The target is the Fe2OG dioxygenase domain of the PKHD-type hydroxylase Bphyt_7102 from Paraburkholderia phytofirmans. Its binding site comprises the edge of a β-sheet, the adjoining sheet surface and several nearby loops. The binder is an 86-residue miniprotein.

Target sequence: QVYPPLFNRYEGGMQFGSHVDGAVRVLPNGVKLRTDVSVTLFISDPADYDGGELVIEDTYGVQQVKLPAGDMIVYPATSLHQVTPVTRGARIASFFWVQS

Starting binder sequence: QSLSARNMYVLLYFRKGDEEAIRKLLETRKLVFKMFPNPNIQKRFVKIIKEVENIVENGDDKRRLLTVKISKDSITYRIEEVSPSQ

All structures and outcomes here are computed rather than measured, so every statement about binding is a prediction from a modeled interface.

In the starting complex, the binder's first strand pairs with the target's sheet through backbone hydrogen bonds, from Asn7, Tyr9 and Leu11 to target Met72 and Val74. The binder's first helix lies across target Arg34, Asp36, Val37 and Val98, while two binder loops meet target Tyr60. Each trial makes one mutation in the baseline, the best design so far, and is judged against it.

The first trial changes arginine 23 to threonine and is predicted to be neutral. In the binder's first helix, Arg23 forms a salt bridge with target Asp36 but also sits near the positive charge of target Arg34. Threonine only grazes Asp36. An attraction and a repulsion are removed together, and the two may roughly cancel.

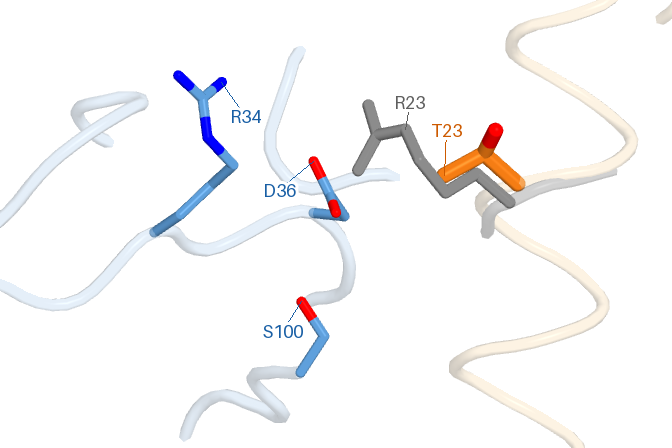
Arginine 23 to threonine beside target Arg34, Asp36 and Ser100, with the old side chain in gray, the new one in orange and target residues in blue. Throughout, dashed lines are the polar contacts of just the one model drawn; the description keeps to bonds found in a majority of the models.

Mutating leucine 12 to lysine, in the binder's first strand, is computed to be unfavorable. Both side chains make only marginal contact with target Pro76, although binder Lys24 loses its own contact with that proline. These changes explain little. One possibility is that a charged side chain fits poorly where the binder's strand and helix meet a nonpolar ring. Leucine stays.

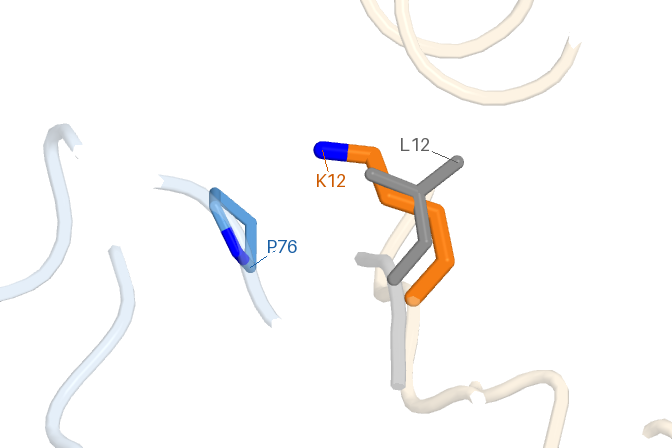
Leucine 12 to lysine, with target Pro76.

Changing valine 10 to leucine leaves predicted affinity about the same. Either residue rests against target Val74, and further along the strand binder Tyr13 gains side-chain packing with target Gln63. The position appears to accept both aliphatic shapes, with no reward for the extra carbon, so the baseline keeps valine.

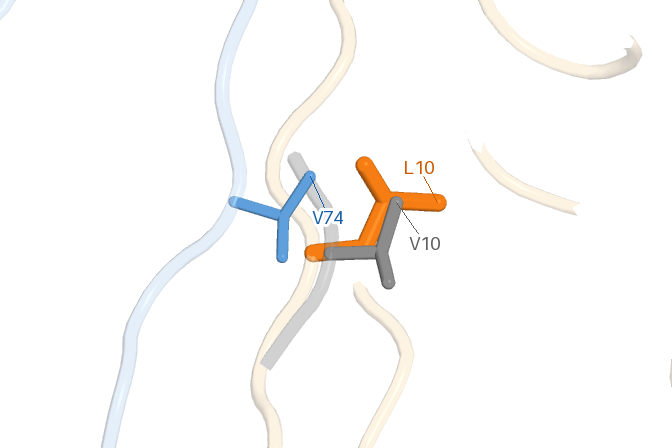
Valine 10 to leucine, with target Val74.

Replacing lysine 30 with aspartate is predicted to be neutral. This helix lysine brushes target Gln99 and Ser100, whereas the shorter aspartate has no steady partner. Binder Glu27 also comes into contact with target Asp36. Lys30 contributes so little contact in this baseline that even reversing its charge seems to matter little.

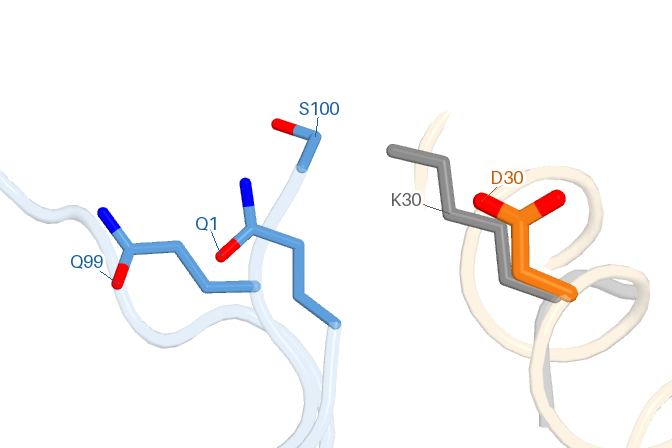
Lysine 30 to aspartate, with target Gln1, Gln99 and Ser100.

The mutation of glutamate 20 to arginine has no appreciable predicted effect. Glu20, in the first helix, forms a salt bridge with target Arg34, and the arginine that replaces it makes no lasting target contact. The bridge from binder Arg23 to target Asp36 disappears too. These ion pairs evidently add little net benefit in the model, perhaps because water competes well for the charged groups. The baseline is still the starting design.

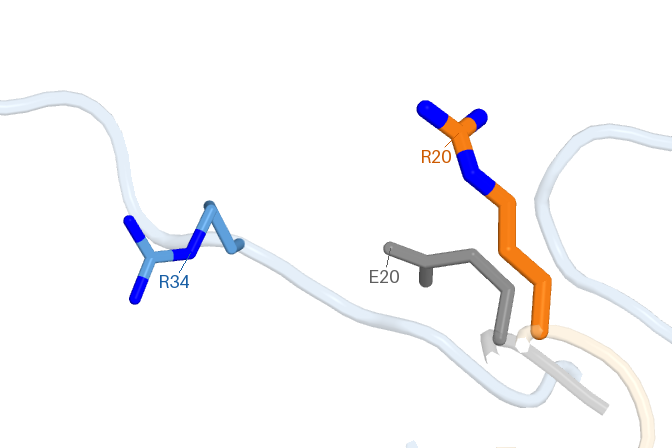
Glutamate 20 to arginine, with target Arg34.

When lysine 24 is changed to asparagine, predicted affinity increases. From the first helix, the lysine lies against target Val37 and Pro76 and hydrogen bonds to target Thr78. Asparagine keeps the Pro76 contact, gives up the other two and forms a hydrogen bond to the backbone of target Asp36. Elsewhere, binder Arg6 loses its salt bridge with target Asp71.

A short, neutral amide is well suited to bonding with a nearby backbone, and it is cheaper to immobilize and shield from water than a long, charged chain. That is a plausible source of the gain. Asn24 is carried forward in the new baseline.

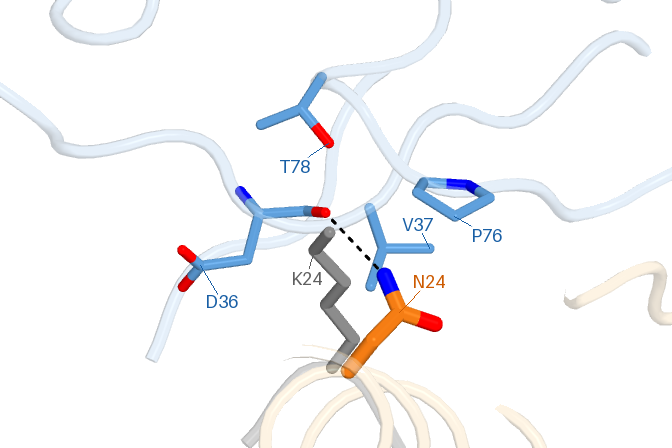
Lysine 24 to asparagine, with target Asp36, Val37, Pro76 and Thr78.

Changing leucine 3 to glutamate is predicted to be neutral. Leu3 belongs to the binder's N-terminal loop and touches target Ala69 in this baseline, although it lay against target Phe96 at the start. Glutamate holds no steady contact. The shifting partner suggests a mobile segment whose nonpolar contact is easily spared.

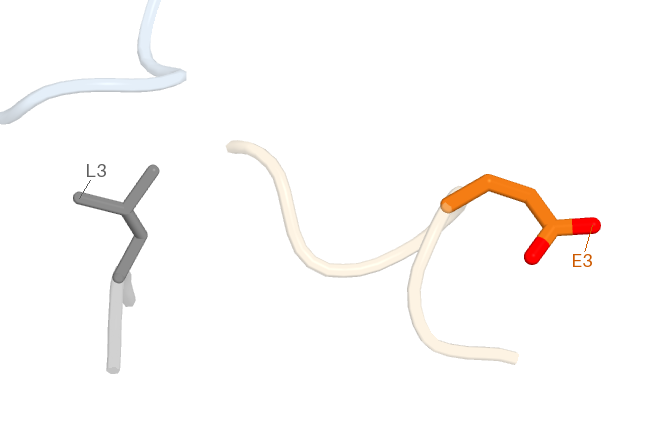
Leucine 3 to glutamate, with the old binder laid onto the new pose and no target residue close enough to draw.

With leucine 3 changed to methionine, the design again ranks level with the baseline. Methionine preserves the hydrophobic character, yet it too loses target Ala69 without finding another partner. Since charged and nonpolar replacements fare alike, this position is unlikely to anchor the binder. Leu3 remains.

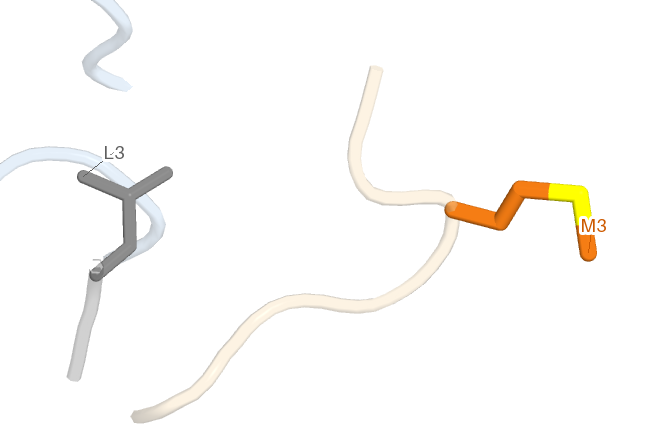
Leucine 3 to methionine, with the old binder laid onto the new pose and no target residue near enough to show.

For glutamate 27 to threonine, the predicted effect is positive. This helix glutamate contacts target Ser100 and hydrogen bonds to its backbone, but it also places a negative charge near target Asp36. Threonine loses that hydrogen bond and nestles among target Val37, Val98, Gln99 and Ser100. Binder Lys30 gains a hydrogen bond to the backbone of Gln99, while binder Tyr9 loses contact with target Ile73.

The likely explanation is that threonine both relieves the repulsion and offers a compact, partly nonpolar side chain to the target's valines. This one mutation cannot separate the two effects. Thr27 joins Asn24 in the baseline.

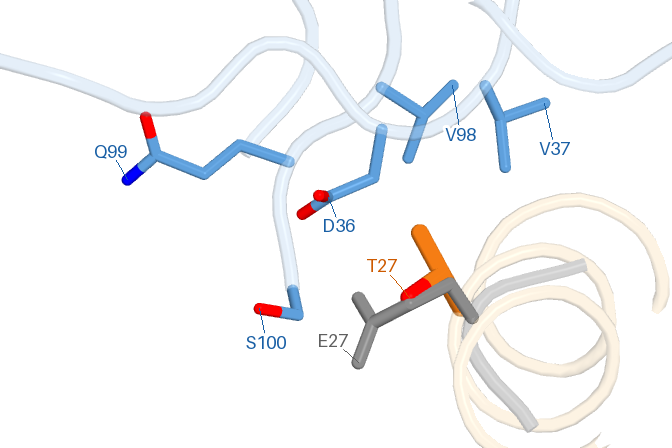
Glutamate 27 to threonine, with target Asp36, Val37, Val98, Gln99 and Ser100.

Mutating tyrosine 13 to phenylalanine leaves predicted affinity essentially unchanged. In the binder's first strand, Tyr13 lays its ring against target Asp58, Gly61 and Gln63, and also hydrogen bonds to Gln63. Phenylalanine retains the packing but loses the bond. The tyrosine hydroxyl therefore seems dispensable, though the trial does not test the ring itself.

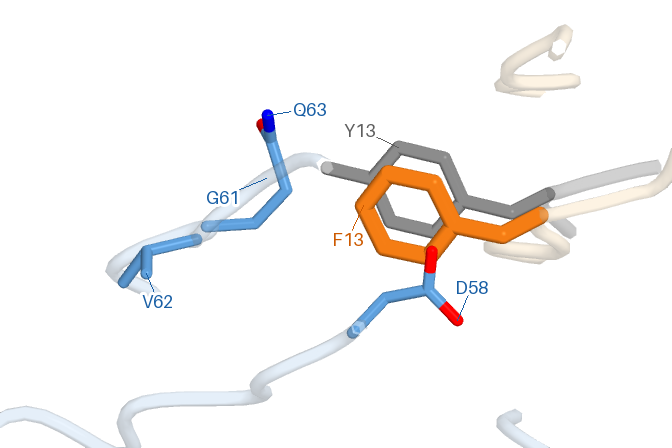
Tyrosine 13 to phenylalanine, with target Asp58, Gly61, Val62 and Gln63.

The change from serine 2 to leucine is predicted to be neutral. Neither residue, at the tip of the binder's N-terminal loop, engages the target consistently. Added hydrophobic surface is unlikely to help when it has nothing to be buried against.

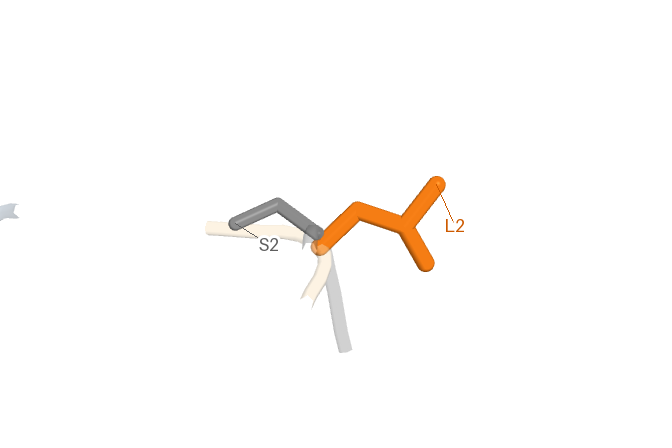
Serine 2 to leucine, with no target residue close enough to draw.

At the binder's other end, serine 85 to asparagine is neither superior nor inferior by the score. Both small polar residues just skim target Tyr60, so the exchange alters little locally. Binder Leu12 loses its packing against target Pro76 without an evident penalty, which suggests that this contact alone does not account for the earlier result with lysine at position 12.

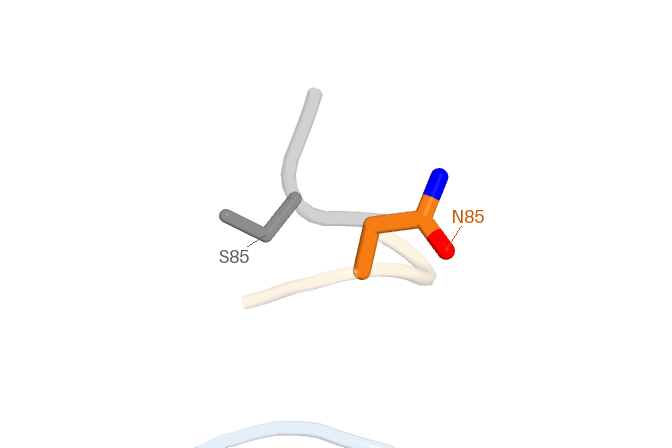
Serine 85 to asparagine, with no target residue near enough to show.

Replacing arginine 63 with tyrosine produces no clear change in predicted affinity. This binder loop arginine forms a salt bridge with target Asp58 and leans on target Tyr60. Tyrosine keeps only the Tyr60 contact. Both side chains offer a flat group that can lie against an aromatic ring, which may be why the charge can be spared. Arg63 is retained.

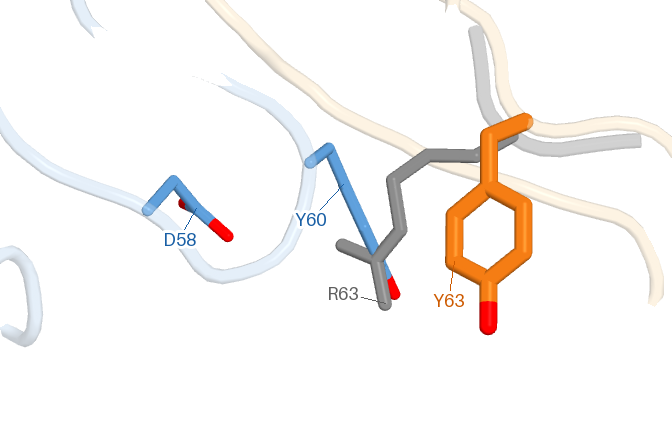
Arginine 63 to tyrosine, with target Asp58 and Tyr60.

Mutating serine 83 to arginine is computed to be neutral. The serine, in the binder's C-terminal loop, has only glancing contact with target Tyr60, and arginine forms no stable interaction at all. Its greater reach presumably carries it into solvent.

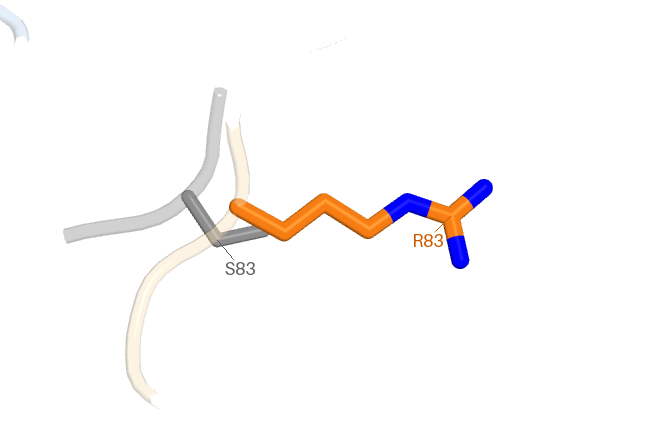
Serine 83 to arginine, with no target residue close enough to draw.

When tyrosine 9 becomes glutamate, predicted affinity holds roughly steady. Tyr9 sits in the paired strand with its ring against target Leu67 and Asp71. Glutamate loses both contacts but preserves the backbone hydrogen bonds to target Met72 and Val74. In the binder's helix, Asn24 and Thr27 gain hydrogen bonds to target Asp36, which Thr27 also presses against, while Thr27 loses target Gln99 and Leu31 loses target Val98.

The backbone pairing may matter more here than the side chain, although the rearranged helix contacts could be masking a local cost. The baseline keeps Tyr9.

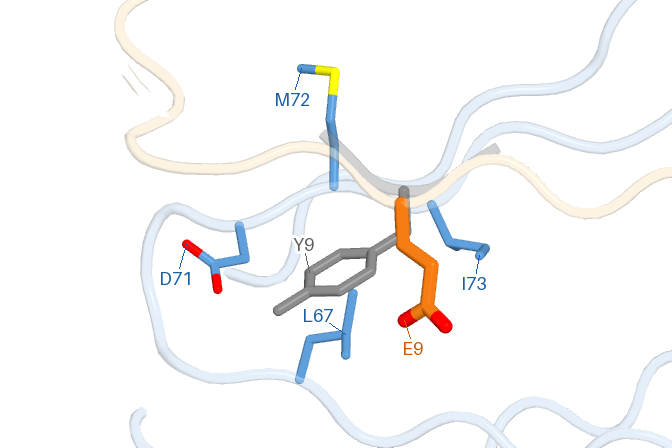
Tyrosine 9 to glutamate, with target Leu67, Asp71, Met72 and Ile73.

Changing leucine 11 to methionine is predicted to be neutral. Both strand residues contact target Gln63 and keep the backbone pairing with target Val74. Methionine trades target Ile73 for Ile56, and binder Tyr9 regains Ile73. One nonpolar contact appears to substitute for another, and Leu11 stays.

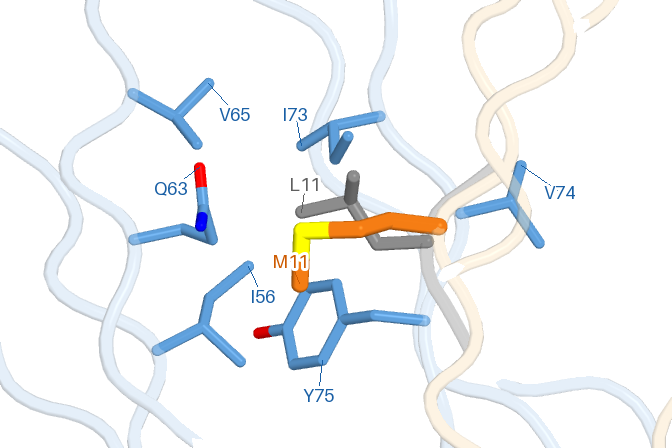
Leucine 11 to methionine, with target Ile56, Gln63, Val65, Ile73, Val74 and Tyr75.

The best design overall carries two mutations, lysine 24 to asparagine and glutamate 27 to threonine. It is far superior to the starting design by the score, and its interface is predicted with confidence.

Final binder sequence: QSLSARNMYVLLYFRKGDEEAIRNLLTTRKLVFKMFPNPNIQKRFVKIIKEVENIVENGDDKRRLLTVKISKDSITYRIEEVSPSQ

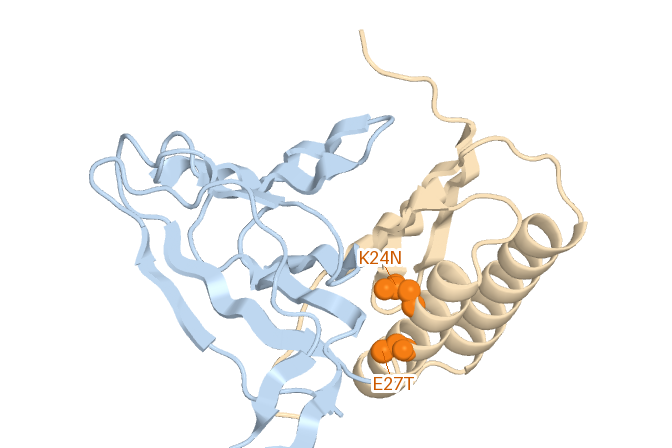
The whole final complex, with the target in pale blue, the binder in pale orange and the side chains that differ from the start as orange spheres.

Against this target, the predictions favor a binder that pairs a strand with the sheet edge at target Met72 and Val74 and lays a helix beside it. Binder positions 7, 9 and 11 supply the backbone pairing, which no trial breaks. Aliphatic side chains suit positions 10 and 11, either aromatic tested suits position 13, and position 12 prefers leucine to lysine. Binder Met8, Leu31 and Met35 add nonpolar contacts with target Met72, Val74 and Val98, though their importance is untested.

The predicted gains lie in the helix, where short, uncharged side chains are favored: an amide at position 24 to bond with the backbone of target Asp36, and a threonine at position 27 to fit against target Val37 and Val98. The model argues against lysine at positions 12 and 24, and against glutamate at position 27, close to the target's Asp36. Salt bridges from positions 20, 23 and 63 can be given up with little predicted cost, and none of the substitutions tried in the terminal loops offers a computed advantage.